# Substitutions in a minibinder against L-dopachrome isomerase

The target was L-dopachrome isomerase from a Verrucomicrobiales bacterium, possibly a single domain of it.

Target sequence: MPLLKIQVSEEVSSEKVEVLLERGTDLVVDLMGKPRGVVQVVVEPGMAMAFGGEAGNSALVELRSLGLPEDMARELSAGICGMLEGELGVPAERVFINFFDFPRPMWGWDGKTFG

Starting binder sequence: NPPVSEEERQATKAELRRILAELEKHSSKEAKKLIVEASVAVDDLMHPVTRDQLREIREAKAAIEAGLAEVERKASQ

Here is the predicted structure of the unmutated complex.
Amino acid sequence: MPLLKIQVSEEVSSEKVEVLLERGTDLVVDLMGKPRGVVQVVVEPGMAMAFGGEAGNSALVELRSLGLPEDMARELSAGICGMLEGELGVPAERVFINFFDFPRPMWGWDGKTFG
Amino acid sequence: NPPVSEEERQATKAELRRILAELEKHSSKEAKKLIVEASVAVDDLMHPVTRDQLREIREAKAAIEAGLAEVERKASQ
């Protein structure tokens, strides 16, 4: 049950948003071993953002999931930064990523929780 | 309650991932619900588990396997 949320400072074309939705889904499936049917990706371009007190091409990423051990986060960080640099030219040093490992009762779906 | 061995935990996770791969060949509403259940069971095994927890996970696995067999039977009719 992963949710990948990507906020970027710059405007992004609708075509490129679709690419990021697809690439973000693929990345989570490949690196986390999640079935595609449980992956959710959100892309929010054009966000008012400063990094180190400076405007300019940057991103904030949040990855929320059930079953997210710490050793997986390093590989995910590299994969996410590689995708954002390759697709949007965001420098990896201007990307913060927060990883959240959720207990089952705190994840809702279908009007219930997994608790 | 000490955790089960890494070998047993990883083996159970691999079994569930094989079931997931078979389920993903189907597009029915039943298959999609089973995919969610199997995914949660895999997620439980991403961290160490006790013997009691593994027993519960294996009970869920058996129910998911039964559901997969039903999906496969209907798909062959």
């Amino acid at each position: 049950m992963p949710l990948l949320k990507i906020q970027v400072s710059e405007e992004v074309s609708s075509e490129k948003v679709e690419v990021l939705l697809e690439r973000g889904t693929d990345l989570v499936v490949d690196l986390m071993g999640k079935p595609r049917g449980v992956v959710q990706v959100v892309v929010e371009p054009g966000m008012a953002m400063a990094f180190g007190g400076e405007a300019g091409n940057s991103a904030l990423v949040e990855l929320r999931s059930l079953g997210l051990p710490e050793d997986m986060a390093r590989e995910l960080s590299a994969g996410i930064c590689g995708m954002l640099e390759g697709e949007l030219g965001v420098p990896a040093e201007r990307v913060f990523i927060n990883f959240f490992d959720f207990p089952r009762p705190m994840w809702g779906w279908d009007g219930k929780t997994f608790g | 309650n000490p955790p089960v061995s890494e070998e047993e935990r990883q083996a159970t996770k691999a079994e569930l991932r094989r079931i997931l791969a078979e389920l993903e060949k189907h597009s029915s509403k039943e298959a999609k619900k089973l995919i969610v259940e199997a995914s949660v069971a895999v997620d439980d095994l991403m961290h160490p588990v006790t013997r009691d927890q593994l027993r519960e996970i294996r009970e869920a696995k058996a129910a998911i396997e039964a559901g997969l067999a039903e999906v496969e039977r209907k798909a062959s009719q």

Nothing was measured: computation supplied the structures and judged whether each substitution strengthened, weakened or maintained binding.

(1) The first variant combined L20F in binder helix 1 with V40L in helix 2. Leu20 had rested against the target's Pro35, and Val40 against its Arg104 and Phe114. The variant ranked higher than the starting design and became the running best. Phe20 added the target's Lys34 to its contacts, Leu40 added its Met1, and binder Arg17 gained hydrogen bonds to the target backbone at Met32 and Gly33. The larger hydrophobic side chains probably filled the interface better, though this comparison could not divide the credit.

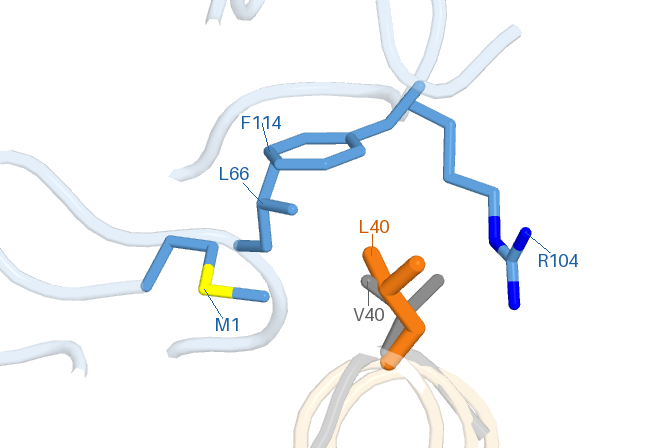
V40L beside target Met1, Leu66, Arg104 and Phe114, with the old side chain gray, the new one orange and target residues blue. Dashes in these pictures mark polar contacts in a single prediction; a bond that most other predictions lack is treated as absent in the text.

(2) V36I in helix 2 came with A60S in helix 3. Val36 had touched the target's Met1, Trp109 and Phe114, while Ala60 had no lasting contact. The ranking hardly moved, and neither substitution was kept. Ile36 retained Met1 and Phe114 but lost Trp109, and Ser60 stayed out of the interface. Position 36 seemed to accept either branched hydrophobic residue.

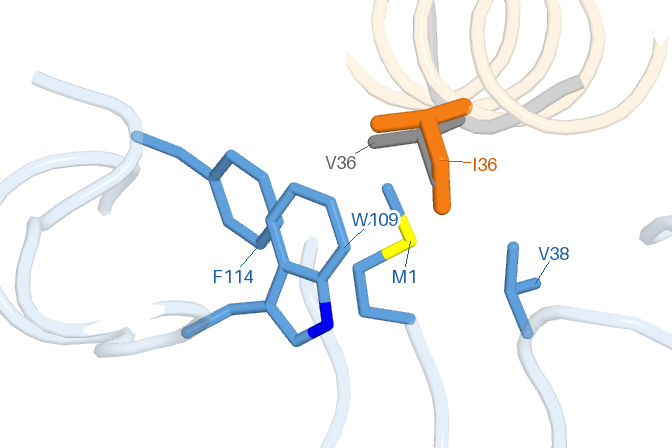
V36I with target Met1, Val38, Trp109 and Phe114.

(3) S39H replaced a small helix 2 serine that sat against the target's Met1, Pro35 and Val38. This variant ranked far lower than the running best. Its position on the target could not be predicted reliably, so there were no new contacts to interpret. A histidine ring was probably too bulky for the space.

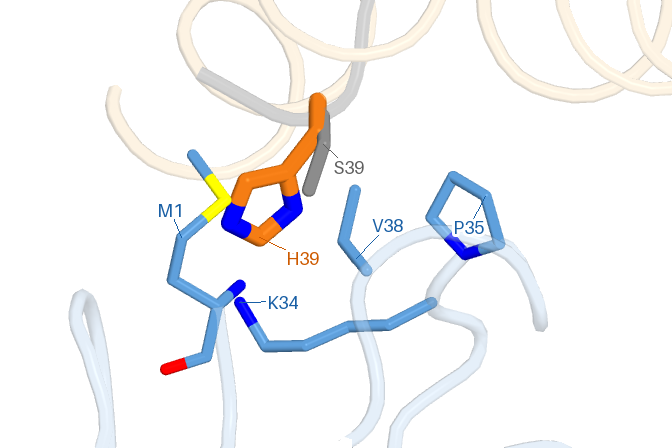
S39H with target Met1, Lys34, Pro35 and Val38.

(4) L40V and D44R changed successive turns of helix 2. Leu40 had contacted the target's Met1, Arg104 and Phe114, and Asp44 had formed a salt bridge with that same arginine. The pair ranked far lower. Val40 no longer reached Arg104, and binder Arg44 placed a second positive charge beside it. Lost packing and charge repulsion may both have contributed.

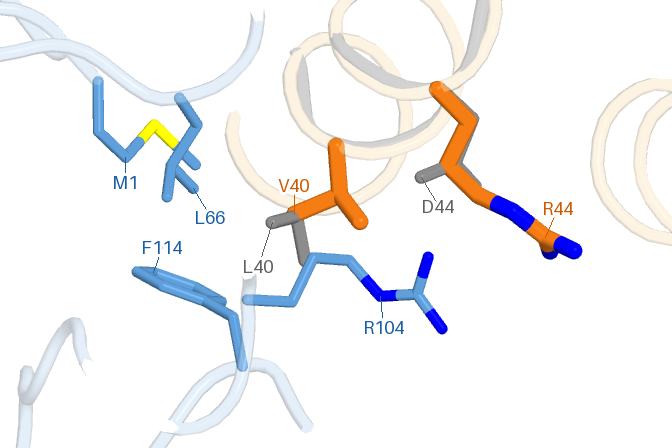
L40V and D44R with target Met1, Leu66, Arg104 and Phe114.

(5) E24D in helix 1 was paired with V36I. Glu24 had touched the target's Pro35 and hydrogen-bonded to its backbone at Arg36 and Gly37, while Val36 lay against its Met1, Trp109 and Phe114. The result ranked lower. Ile36 kept those partners, but Asp24 only grazed Arg36. Since V36I had been tolerated in variant 2, the likelier cause was that aspartate, one methylene shorter, could not reach the backbone.

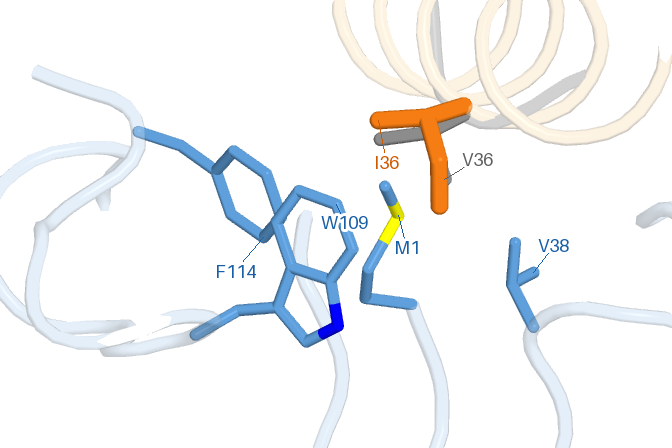
V36I beside target Met1, Val38, Trp109 and Phe114.

(6) V42F altered a helix 2 valine that had only brushed the target's Gly33. It ranked higher and joined L20F and V40L in the running best. Phe42 lay against the target's Gly33 and Lys34. Binder Leu40 gained a backbone hydrogen bond to target Arg104 and binder Met46 reached target Pro69, although binder Arg17 lost its hydrogen bonds. Glycine leaves the backbone exposed, and a flat ring plausibly covered that surface better than valine could.

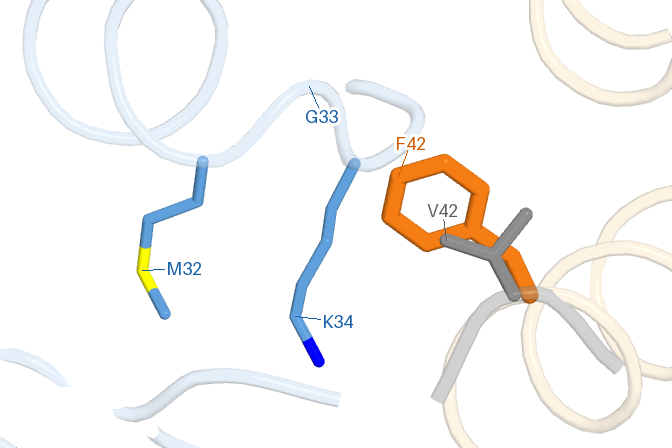
V42F with target Met32, Gly33 and Lys34.

(7) R17K in helix 1 accompanied M46I at the end of helix 2. Arg17 had leaned on the target's Gly33, and Met46 on its Lys34, Gly67, Pro69 and Met72. Against the new running best, the variant ranked far lower. Lys17 scarcely met Gly33, and Ile46 kept only Gly67 and Pro69. Both replacements were shorter, so lost reach at either site could explain the drop.

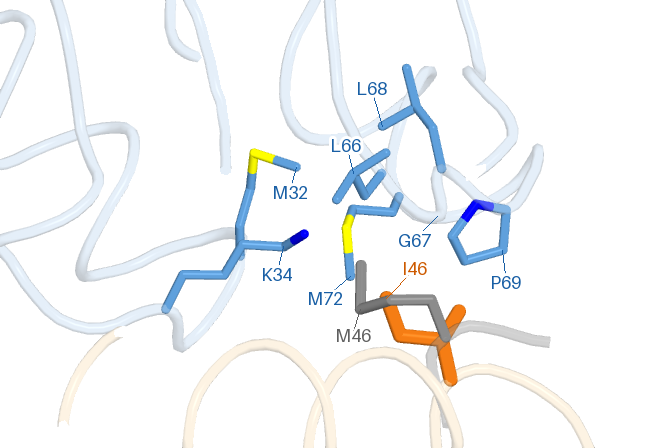
M46I with target residues including Lys34, Gly67, Pro69 and Met72.

(8) S39L was combined with H47T, in the loop after helix 2. Ser39 had sat against the target's Met1, Pro35 and Val38. His47 had touched its Pro69 and hydrogen-bonded to its Asp101 and Leu68 backbone. Together they ranked far lower. Thr47 lost both bonds and only skimmed Pro69. Leu39 added target Phe114 and binder Asp43 gained polar contacts, but binder Phe20, Ile35 and Leu40 each lost packing. Leucine may have wedged its neighbors away, though the missing histidine bonds could have mattered as much.

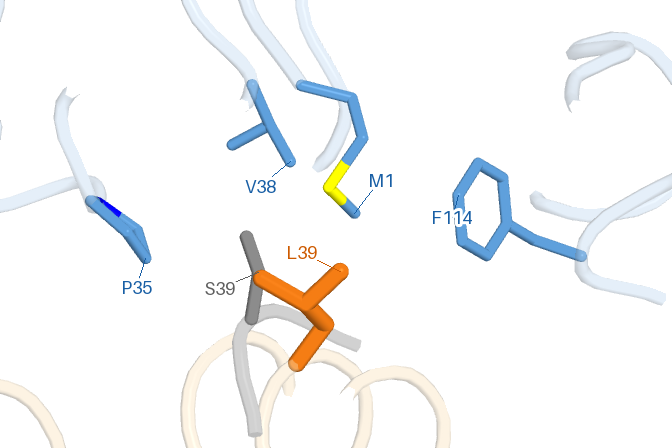
S39L with target Met1, Pro35, Val38 and Phe114.

(9) The next variant carried F20H and L40V. Phe20 had covered the target's Lys34 and Pro35, and Leu40 its Met1, Arg104 and Phe114. It ranked lower than the running best. His20 retained only Pro35, and Val40 only Phe114. Thinner hydrophobic packing was the likely cost, with each site's share unresolved.

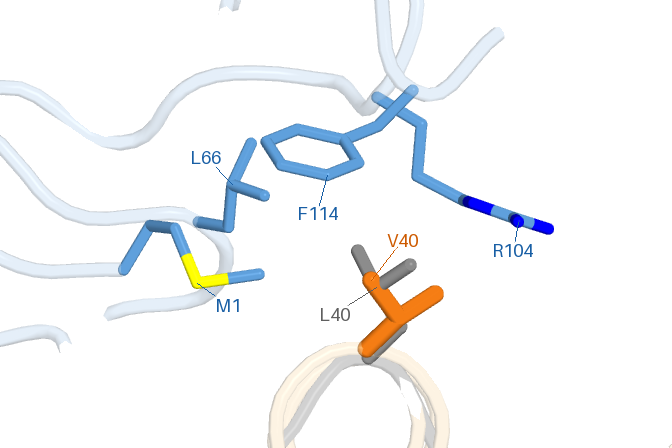
L40V with target Met1, Leu66, Arg104 and Phe114.

(10) D44G removed the binder side chain that formed a salt bridge with the target's Arg104. The variant ranked about level with the running best and was not carried forward. Gly44 made no persistent contact, and binder Leu40 stopped packing against Arg104. The bridge apparently added little, as can happen when water competes for charged groups.

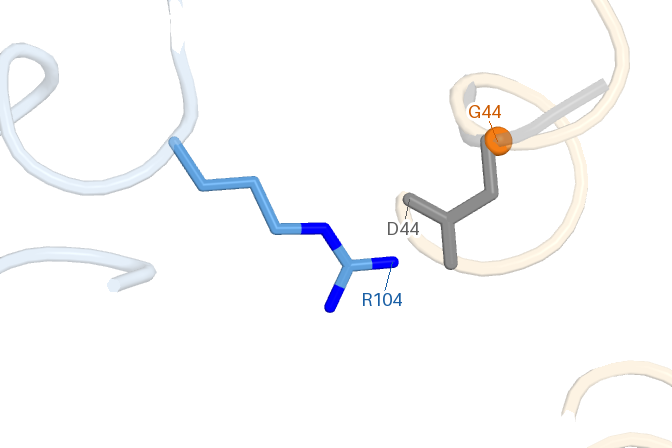
D44G with target Arg104.

(11) M46N put a short amide in place of the methionine that spanned the target's Lys34, Gly67, Pro69 and Met72. A lower ranking followed. Asn46 hydrogen-bonded to the Gly67 backbone and still touched Pro69, but lost Lys34 and Met72. Among other shifts, binder Ser39 gained a hydrogen bond to target Lys34, while binder Asp43 lost one to target Met1. The new bonds apparently did not make up for methionine's long nonpolar reach.

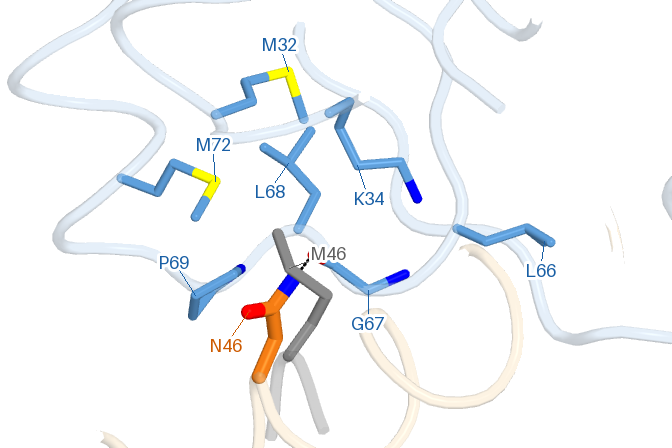
M46N with target residues including Lys34, Gly67, Pro69 and Met72.

(12) L40R and D44A replaced the leucine lying against the target's Met1, Arg104 and Phe114 and the aspartate paired with Arg104. This combination ranked lower. Arg40 hydrogen-bonded to the Phe114 backbone, but lost Met1 and brought positive charge close to Arg104, while Ala44 had no stable partner. Because losing Asp44 had been tolerated in variant 10, the new arginine was the likelier cause.

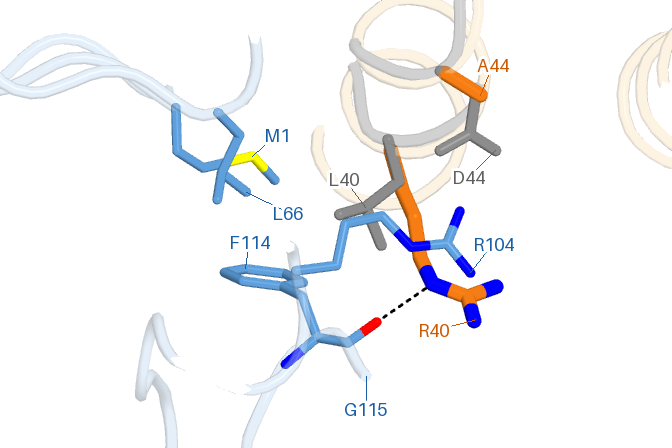
L40R and D44A with target Met1, Leu66, Arg104, Phe114 and Gly115.

(13) L40V and F42V restored two starting valines. Leu40 had touched the target's Met1, Arg104 and Phe114, and Phe42 its Gly33 and Lys34. The variant ranked far lower. Val40 held only Phe114 and Val42 hardly reached Gly33, although binder Arg17 recovered its hydrogen bonds. The drop was larger than the gain from V42F alone, suggesting that Leu40 contributed too.

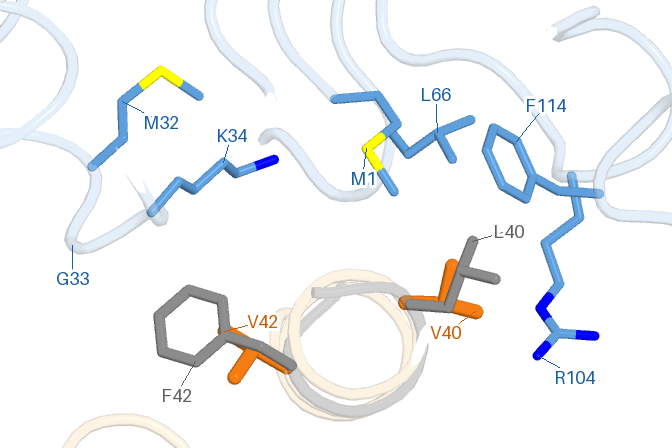
L40V and F42V with target residues including Met1, Gly33, Lys34, Arg104 and Phe114.

(14) L40Y introduced an aromatic ring where leucine had met the target's Met1, Arg104 and Phe114. It ranked far lower than the running best. Tyr40 kept all those partners and added the target's Leu66, so the contacts did not explain the result. The rigid ring may have fitted poorly, or its hydroxyl may have been costly to bury.

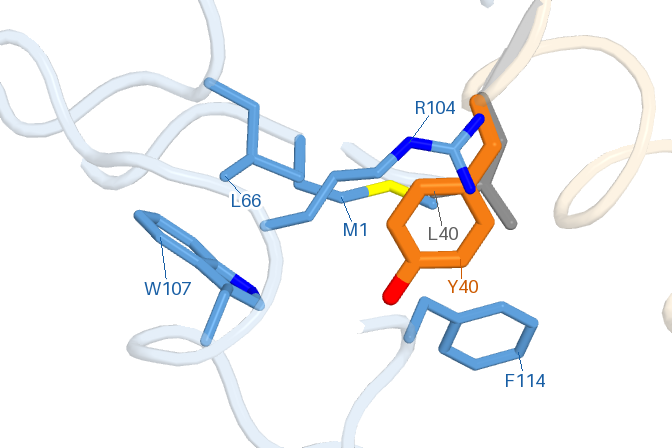
L40Y with target Met1, Leu66, Arg104, Trp107 and Phe114.

(15) E24L exchanged the glutamate that hydrogen-bonded to the target backbone at Arg36 and Gly37 for a nonpolar residue. The design ranked lower. Leu24 found no lasting contact with the target. As with aspartate in variant 5, losing the backbone hydrogen bonds was the probable cost.

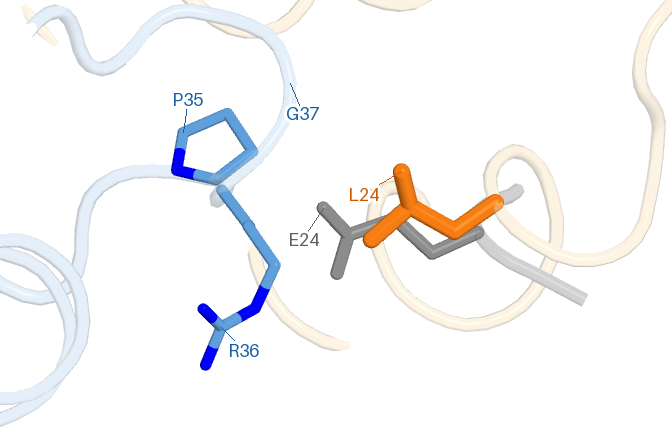
E24L with target Pro35, Arg36 and Gly37.

(16) F20L returned the starting leucine to the site where phenylalanine had covered the target's Lys34 and Pro35. On its own, this reversal ranked lower. Leu20 touched only Pro35, binder Arg17 lost target Gly33, and binder Met46 lost target Lys34. This isolated a benefit of Phe20, probably from broader packing over that target loop.

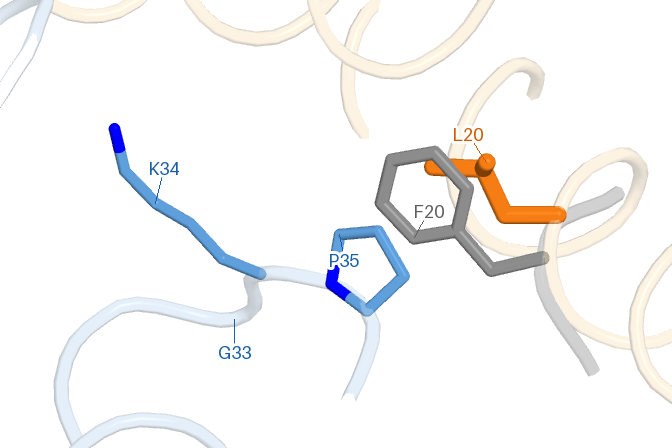
F20L with target Gly33, Lys34 and Pro35.

(17) E24F placed a ring where glutamate had bonded to the backbone of the target's Arg36 and Gly37. The variant ranked far lower. Phe24 settled against the target's Gly37 and Val38 without those hydrogen bonds. Accommodating its bulk may also have shifted the binder, which would explain a larger drop than with leucine.

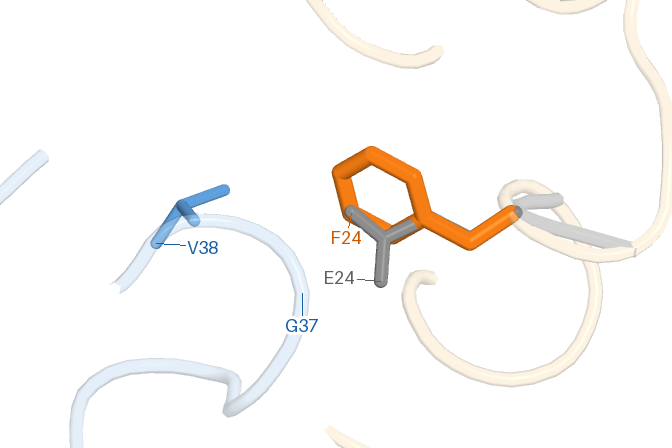
E24F with target Gly37 and Val38, the old binder overlaid on the new pose.

The overall best was variant 6, carrying L20F, V40L and V42F. It ranked far higher than the starting design, and its interface was predicted with confidence.

Final binder sequence: NPPVSEEERQATKAELRRIFAELEKHSSKEAKKLIVEASLAFDDLMHPVTRDQLREIREAKAAIEAGLAEVERKASQ

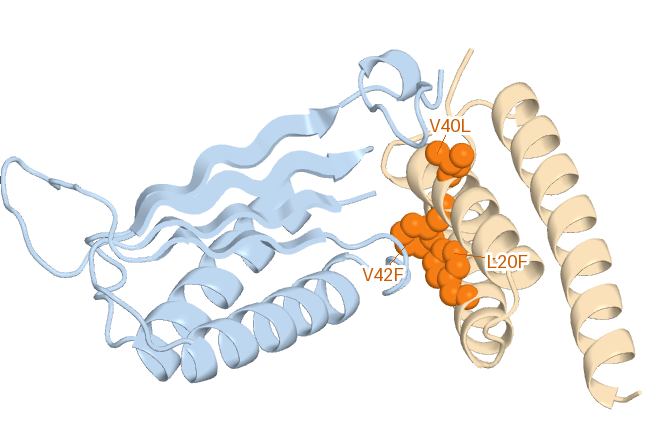
The whole final complex, with the target pale blue, the binder pale orange and the side chains that differ from the start as orange spheres.

The predictions favored a binder that covered the target's Gly33 to Pro35 loop with phenylalanines at positions 20 and 42, and reached the adjoining backbone with glutamate at 24. Along helix 2, they favored a small residue at 39, leucine at 40 against the target's Met1, Arg104 and Phe114, and a long, flexible methionine at 46. Valine or isoleucine served at 36. Binder Arg17 and His47 seemed worth keeping, although neither was changed alone. Binder Ile35, against target Pro35, and Asp43, paired with target Lys34, went untested, while the salt bridge from binder Asp44 appeared dispensable.

The predictions argued against bulk at 39, shorter or nonpolar residues at 24, shorter side chains at 46, valine or tyrosine at 40, and probably positive charge beside the target's Arg104. Extra contacts alone did not ensure better predicted binding: a side chain's size and chemistry also had to suit its site.